Designing a minibinder against coproporphyrinogen III oxidase

Our target is coproporphyrinogen III oxidase from Pseudomonadota: MTAVVPLWVPVATALAGMGGALGSQFLSHYFAARREKKAADKKLASERAYIGSQLMIILAGFRVQCHEFSRFPVKDDGILPRPKAPDFSRVKGDWTVLDGVLQLRIHRLAFLRTQHEARLDAVFEEYTDGHEYRETASDVYQKLVGECDGIIQELSTLCALPSPWSLDE

The starting binder is: SKPKLKVILVLDDGSERYLGEVDIPEDIEEESLILKAKRKGDVIQVQVGDDYVVVIPTKHAVIIKILDENNNVLKKARVEKN

The two are predicted to dock like this:
Amino acid sequence: MTAVVPLWVPVATALAGMGGALGSQFLSHYFAARREKKAADKKLASERAYIGSQLMIILAGFRVQCHEFSRFPVKDDGILPRPKAPDFSRVKGDWTVLDGVLQLRIHRLAFLRTQHEARLDAVFEEYTDGHEYRETASDVYQKLVGECDGIIQELSTLCALPSPWSLDE
Amino acid sequence: SKPKLKVILVLDDGSERYLGEVDIPEDIEEESLILKAKRKGDVIQVQVGDDYVVVIPTKHAVIIKILDENNNVLKKARVEKN
């Protein structure tokens, strides 16, 4: 006498095997997608830190020059270099990891400097003494200091970097 | 580090005054020096390079000299008025 195996036993066994295989494949895809997201997030953070640190140093240097010039010395015979435009041509990395608005704000600094310098030159030519030149120079370079501070703050937040000033400990 | 350039003012009485040194950022070569000076009142605006300008608050300078660290005159310019 051969024992009869109910048909539901091989069917149930096949369905259990298929369910295990499908569940395993689903979890595998889920964890693979999580790993890919983590890797992409790490790459983005790394790229932001790379470009952000370079930009913050260049901006800090320009900010210092603007600040010093805005404090136009009271006494005669000082030498006051006019701040040079920030040079971003040597910045390495992928600019596209920054917001488009932030990129525009950074590049706009050279335009703002040129515009303010044109105004300063016009004041220099228009007036017969240095008073309006001194006041205009202080005003326009204080505005540039403020713009640099705003950009550095955005970069610090976006790139997860401390400001250049907080590293002096 | 890059050596600083010395600035001498020649005053309207003919005397010379050493004003100090200017810290020229970047590599400004001797042949790329531009020295143009204009006065308005007590302010002299001096262009030293293509994109390098300094301001000297003085009423009396008529000539500006730029010297290297060995005191060789690299450039001089008459201060233009008005």

All structures and binding effects here are computed predictions, not experimental findings.

We begin by changing the binder's Lys40 to Arg and Val53 to Ile. The predicted outcome for binding is a gain. Arg40 keeps lysine's packing on the target's Phe124, adds a salt bridge to Glu125 and forms a backbone hydrogen bond with Gly130. Ile53 packs on the target's Arg82, which valine only grazed, and their backbones hydrogen-bond. Either substitution could be responsible, and both enter our template, the best design so far.

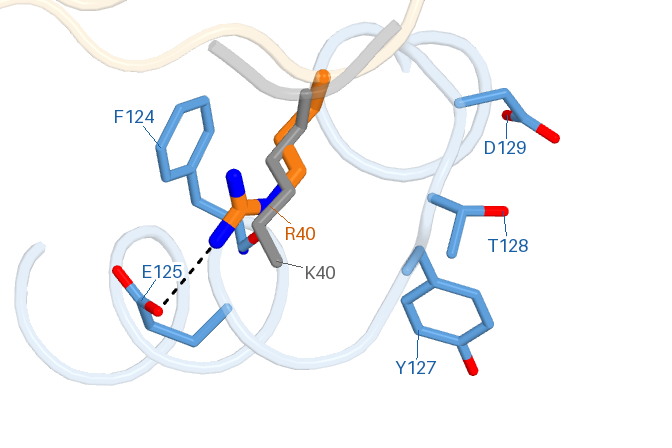
Lys40 to Arg near the target's Phe124 and Glu125, with the old side chain gray, the new one orange and target residues blue. Throughout, dashed lines are the polar contacts of just the one model drawn; only those that persist from model to model count as bonds in the text.

Next come Glu21 to Tyr and Arg40 to Gln. The pair is predicted to reduce affinity sharply, and the binder cannot be placed reliably. Glutamine lacks the charge to pair with the target's Glu125, while Glu21 only brushed the target's Ile79. We cannot separate their effects, and the template stays.

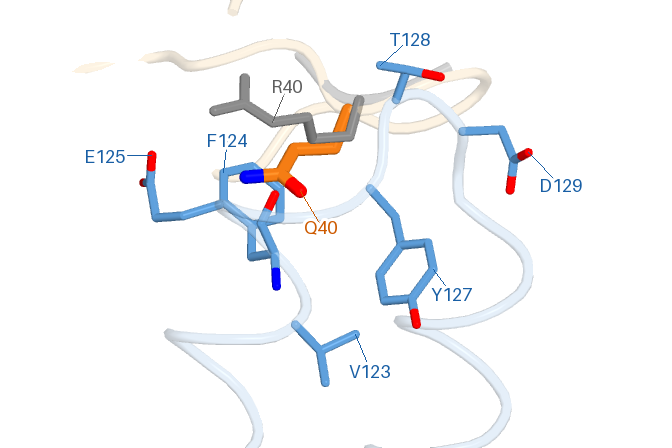
Arg40 to Gln, overlaid on the earlier pose, near the target's Phe124 and Glu125.

Now take Ala37 to Pro and Pro57 to Phe. In predicted binding, the advantage goes to the variant. Position 37 has no steady target contact either way. Pro57, in the fifth strand, rested on the target's Gly78; phenylalanine packs against Phe72, Tyr133 and Arg134 and forms a backbone hydrogen bond with Gly78. A larger side chain and a freed backbone NH plausibly help, although Arg40 loses its bond to Gly130. We keep both substitutions.

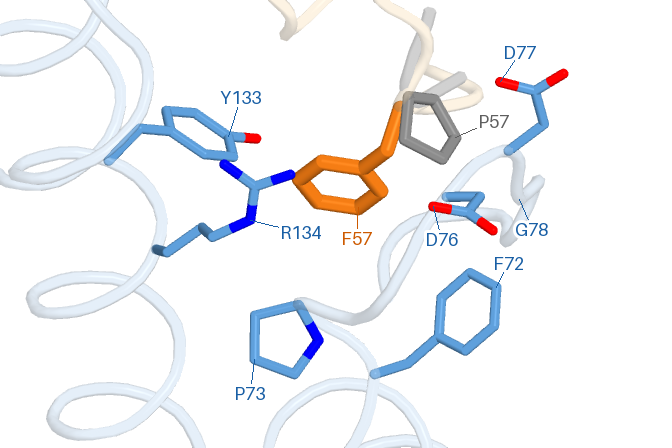
Pro57 to Phe among the target's Phe72, Gly78, Tyr133 and Arg134.

For Pro3 to Phe with Asn71 to Asp, the computed call is strongly favorable. Neither loop position steadily touches the target, before or after. Elsewhere, the binder's Pro25 and Asp27 engage the target's Lys84, and Leu9 meets Asp77, while some other contacts fade. The effect may be indirect, as local contacts do not explain it. This becomes the template.

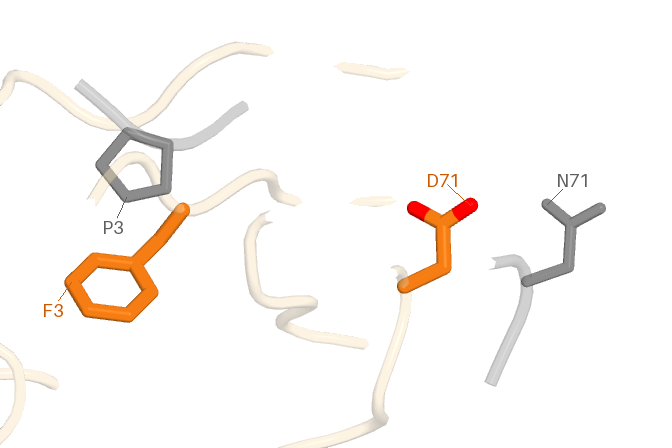
Pro3 to Phe and Asn71 to Asp, with no target residue close enough to draw.

Val22 to Glu with Arg39 to Ile is predicted to be very unfavorable for binding, and no dependable complex emerges. Val22, in the second strand, packed on the target's Ile79 and Pro81, whereas Arg39 scarcely reached Phe124. A charge against that nonpolar patch is a likely problem, and we retain the template.

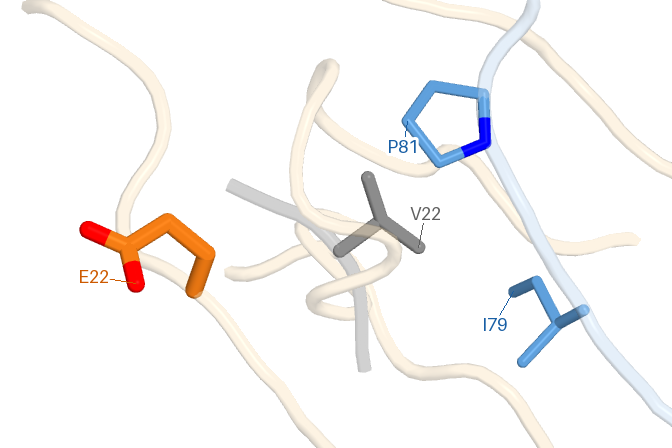
Val22 to Glu, overlaid on the earlier pose, beside the target's Ile79 and Pro81.

Carrying Val7 to Ala and Ile56 to Lys, the binder is expected to bind far worse than the template, and its placement becomes uncertain. Alanine shortens a first-strand side chain that packed on the target's Ile79. Lysine puts a charge where Ile56 lightly touched Gly78 and Ile79. Either could disturb this patch or the binder's fold, so both are dropped.

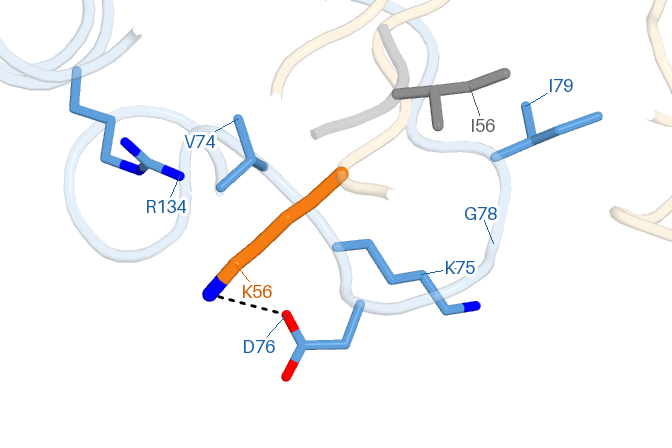
Ile56 to Lys near the target's Gly78 and Ile79.

With Val43 to Phe and Asp51 to Val, the predicted outcome is a large loss, without a trustworthy pose. Val43, in the fourth strand, sat against the target's Phe124 and Tyr133, where another ring may not fit. Valine at loop position 51 cannot make aspartate's salt bridge to the target's Arg113. Neither is kept.

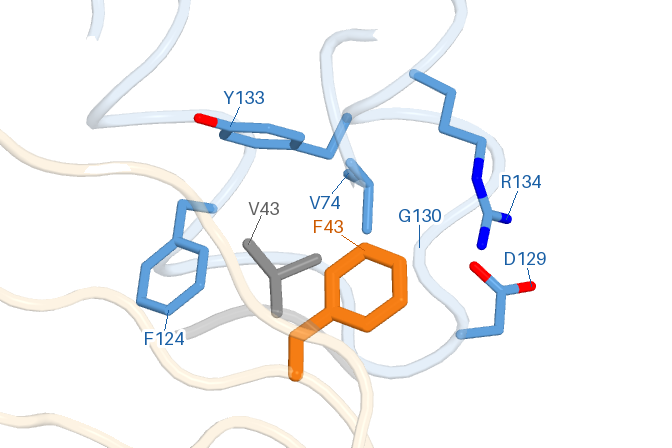
Val43 to Phe beside the target's Phe124 and Tyr133.

The next round, Arg40 to Lys and Tyr52 to Phe, is modelled as affinity-neutral. Lys40 still packs on the target's Phe124 but loses the Glu125 salt bridge. Phe52 holds on to the target's Pro81 but leaves Lys84. Those lost contacts seem dispensable here, so arginine may not have driven our opening gain. The template stands.

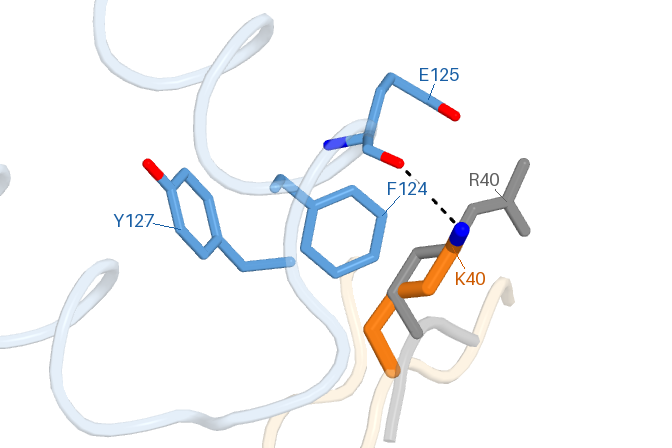
Arg40 to Lys near the target's Phe124 and Glu125.

Set Glu31 to Asp and Ser32 to Glu against the template, and predicted binding is a tie. These loop positions make no lasting target contact in either form, which may explain the tolerance. The binder's Tyr52 slips off the target's Lys84, again at no evident cost. We carry neither forward.

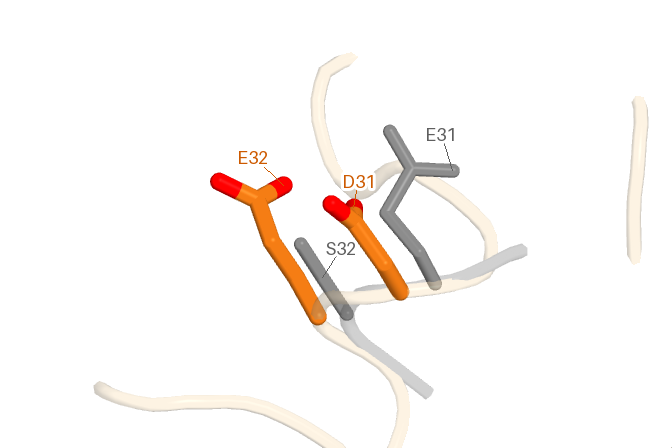
Glu31 to Asp and Ser32 to Glu, with no target residue within drawing range.

For Leu19 to Phe with Gln45 to Arg, the computed call is strongly unfavorable, and the model finds no convincing arrangement. Leu19 lay along the target's Asp77, Gly78 and Ile79. Gln45 hydrogen-bonded to the target's Arg82 and Tyr133 and packed on Phe124 and Tyr133. Both replacements could crowd the interface, and arginine may also repel Arg82. The template remains.

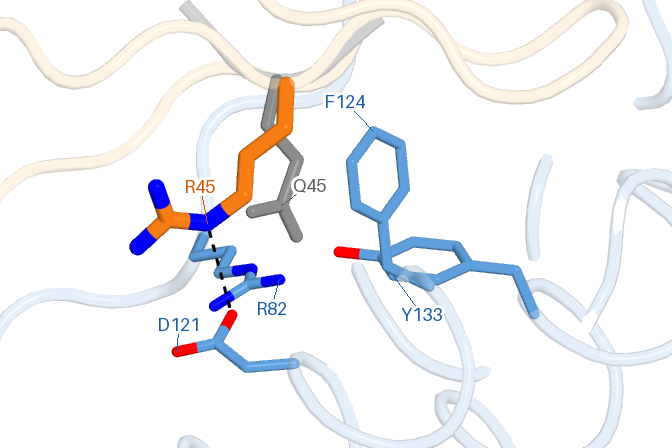
Gln45 to Arg among the target's Arg82, Asp121, Phe124 and Tyr133.

Asp27 to Asn with Ile56 to Val is predicted to be neutral for binding. Asparagine gives up the loop's salt bridge to the target's Lys84, which therefore seems optional. Valine, still branched and nonpolar, skims Gly78 and Ile79 as isoleucine did. We stay with the template.

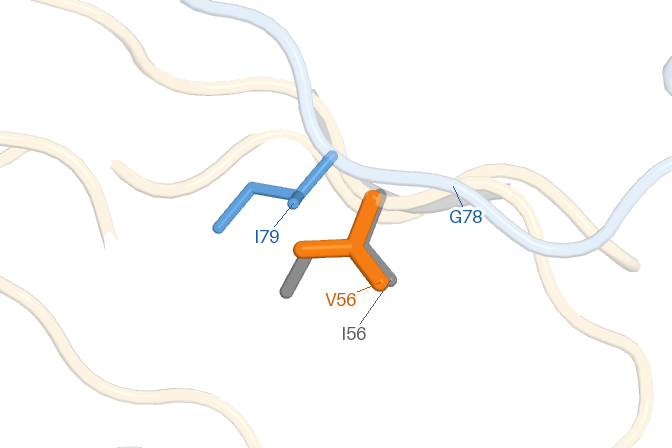
Ile56 to Val beside the target's Gly78 and Ile79.

Carrying Leu9 to Arg and Asp42 to Ser, the binder is expected to bind much worse, with no well-defined pose. On paper both look attractive: arginine could pair with the target's Asp77, where Leu9 packed, and serine removes a like charge near the target's Asp129. The contacts leave this unexplained, though leucine may support the binder's fold. We discard both.

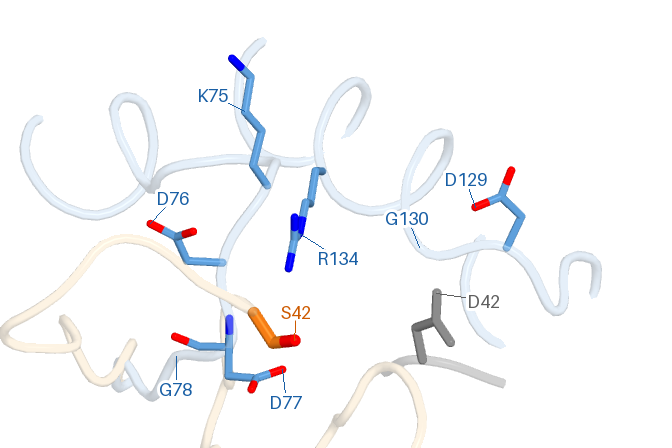
Asp42 to Ser, overlaid on the earlier pose, near the target's Asp129 and Arg134.

With Leu9 to Asn and Ile56 to Tyr, the predicted outcome is a large loss, and the binder's position is unresolved. Asparagine is another polar replacement for the leucine on the target's Asp77, and tyrosine adds bulk near Gly78 and Ile79. Since valine was tolerated at 56, that site may prefer compact nonpolar residues, but the paired substitutions leave this unproven. The template holds.

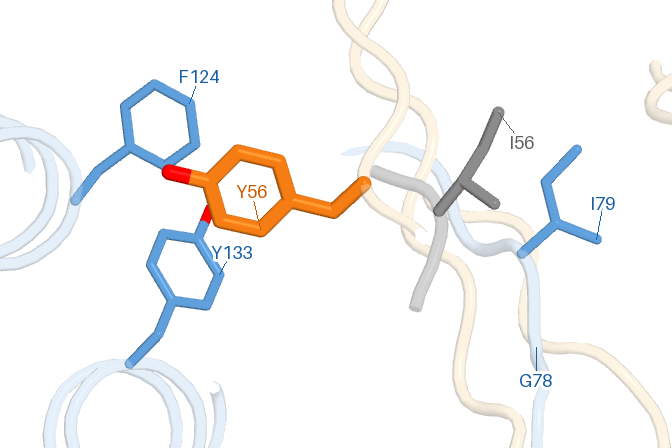
Ile56 to Tyr, overlaid on the earlier pose, near the target's Gly78 and Ile79.

Asp27 to Glu with Tyr52 to His is modelled as affinity-neutral. Glutamate preserves the salt bridge to the target's Lys84. Histidine loses tyrosine's packing on Pro81 and Lys84, while the binder's Gln45 gains a hydrogen bond to the target's Asp121. Position 52 again looks forgiving, and the template is unchanged.

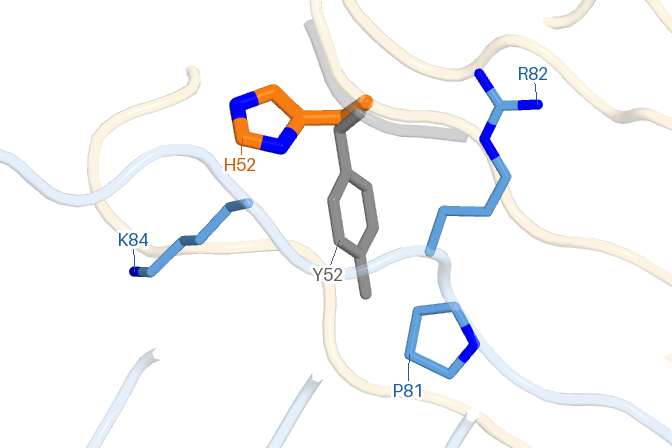
Tyr52 to His near the target's Pro81 and Lys84.

Compare Asp27 to Asn and Phe57 to Met with the template, and predicted binding is a tie. The bridge to the target's Lys84 goes again. Methionine reproduces phenylalanine's packing on Phe72, Tyr133 and Arg134 and its backbone bond to Gly78, suggesting that a ring is unnecessary. We keep the template.

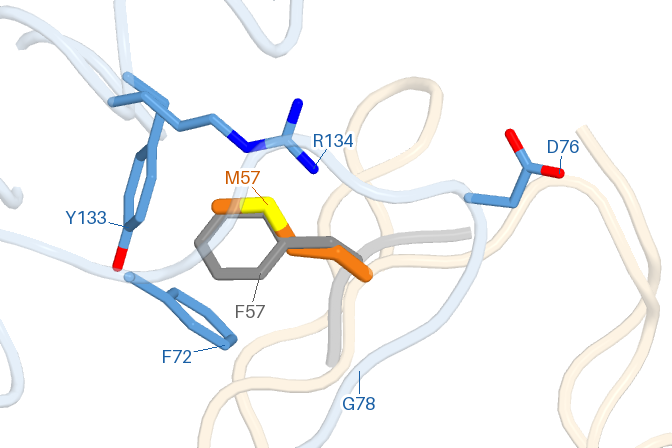
Phe57 to Met among the target's Phe72, Gly78, Tyr133 and Arg134.

The best design overall comes from round four and is predicted to bind far better than the start. It carries Pro3 to Phe, Ala37 to Pro, Lys40 to Arg, Val53 to Ile, Pro57 to Phe and Asn71 to Asp: SKFKLKVILVLDDGSERYLGEVDIPEDIEEESLILKPKRRGDVIQVQVGDDYIVVIFTKHAVIIKILDENDNVLKKARVEKN

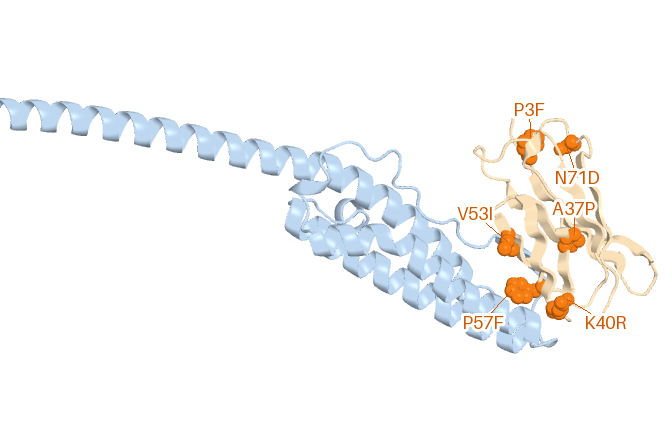
The final complex, with the target pale blue, the binder pale orange and side chains that differ from the start as orange spheres.

So what does this target want? The predictions favor a binder strand running along its own, with binder residues 53, 55 and 57 making backbone hydrogen bonds to the target's Arg82, Leu80 and Gly78. They favor a sizeable nonpolar side chain at 57, Phe or Met, and aliphatic residues at 7, 19, 22 and 54 around the target's Ile79. Against the target's Phe124 and Tyr133, they favor compact Val43 and neutral, hydrogen-bonding Gln45, with Arg or Lys at 40 on Phe124 and Asp51 facing Arg113. Phe3 and Asp71 are worth keeping together, although their role is unclear, while positions 27, 31, 32 and 52 appear more permissive.

With the caution that substitutions always came in pairs, the predictions argue against charge at 22 or 56, polar replacements for Leu9, shrinking Val7, and extra bulk at 19, 43, 45 or 56.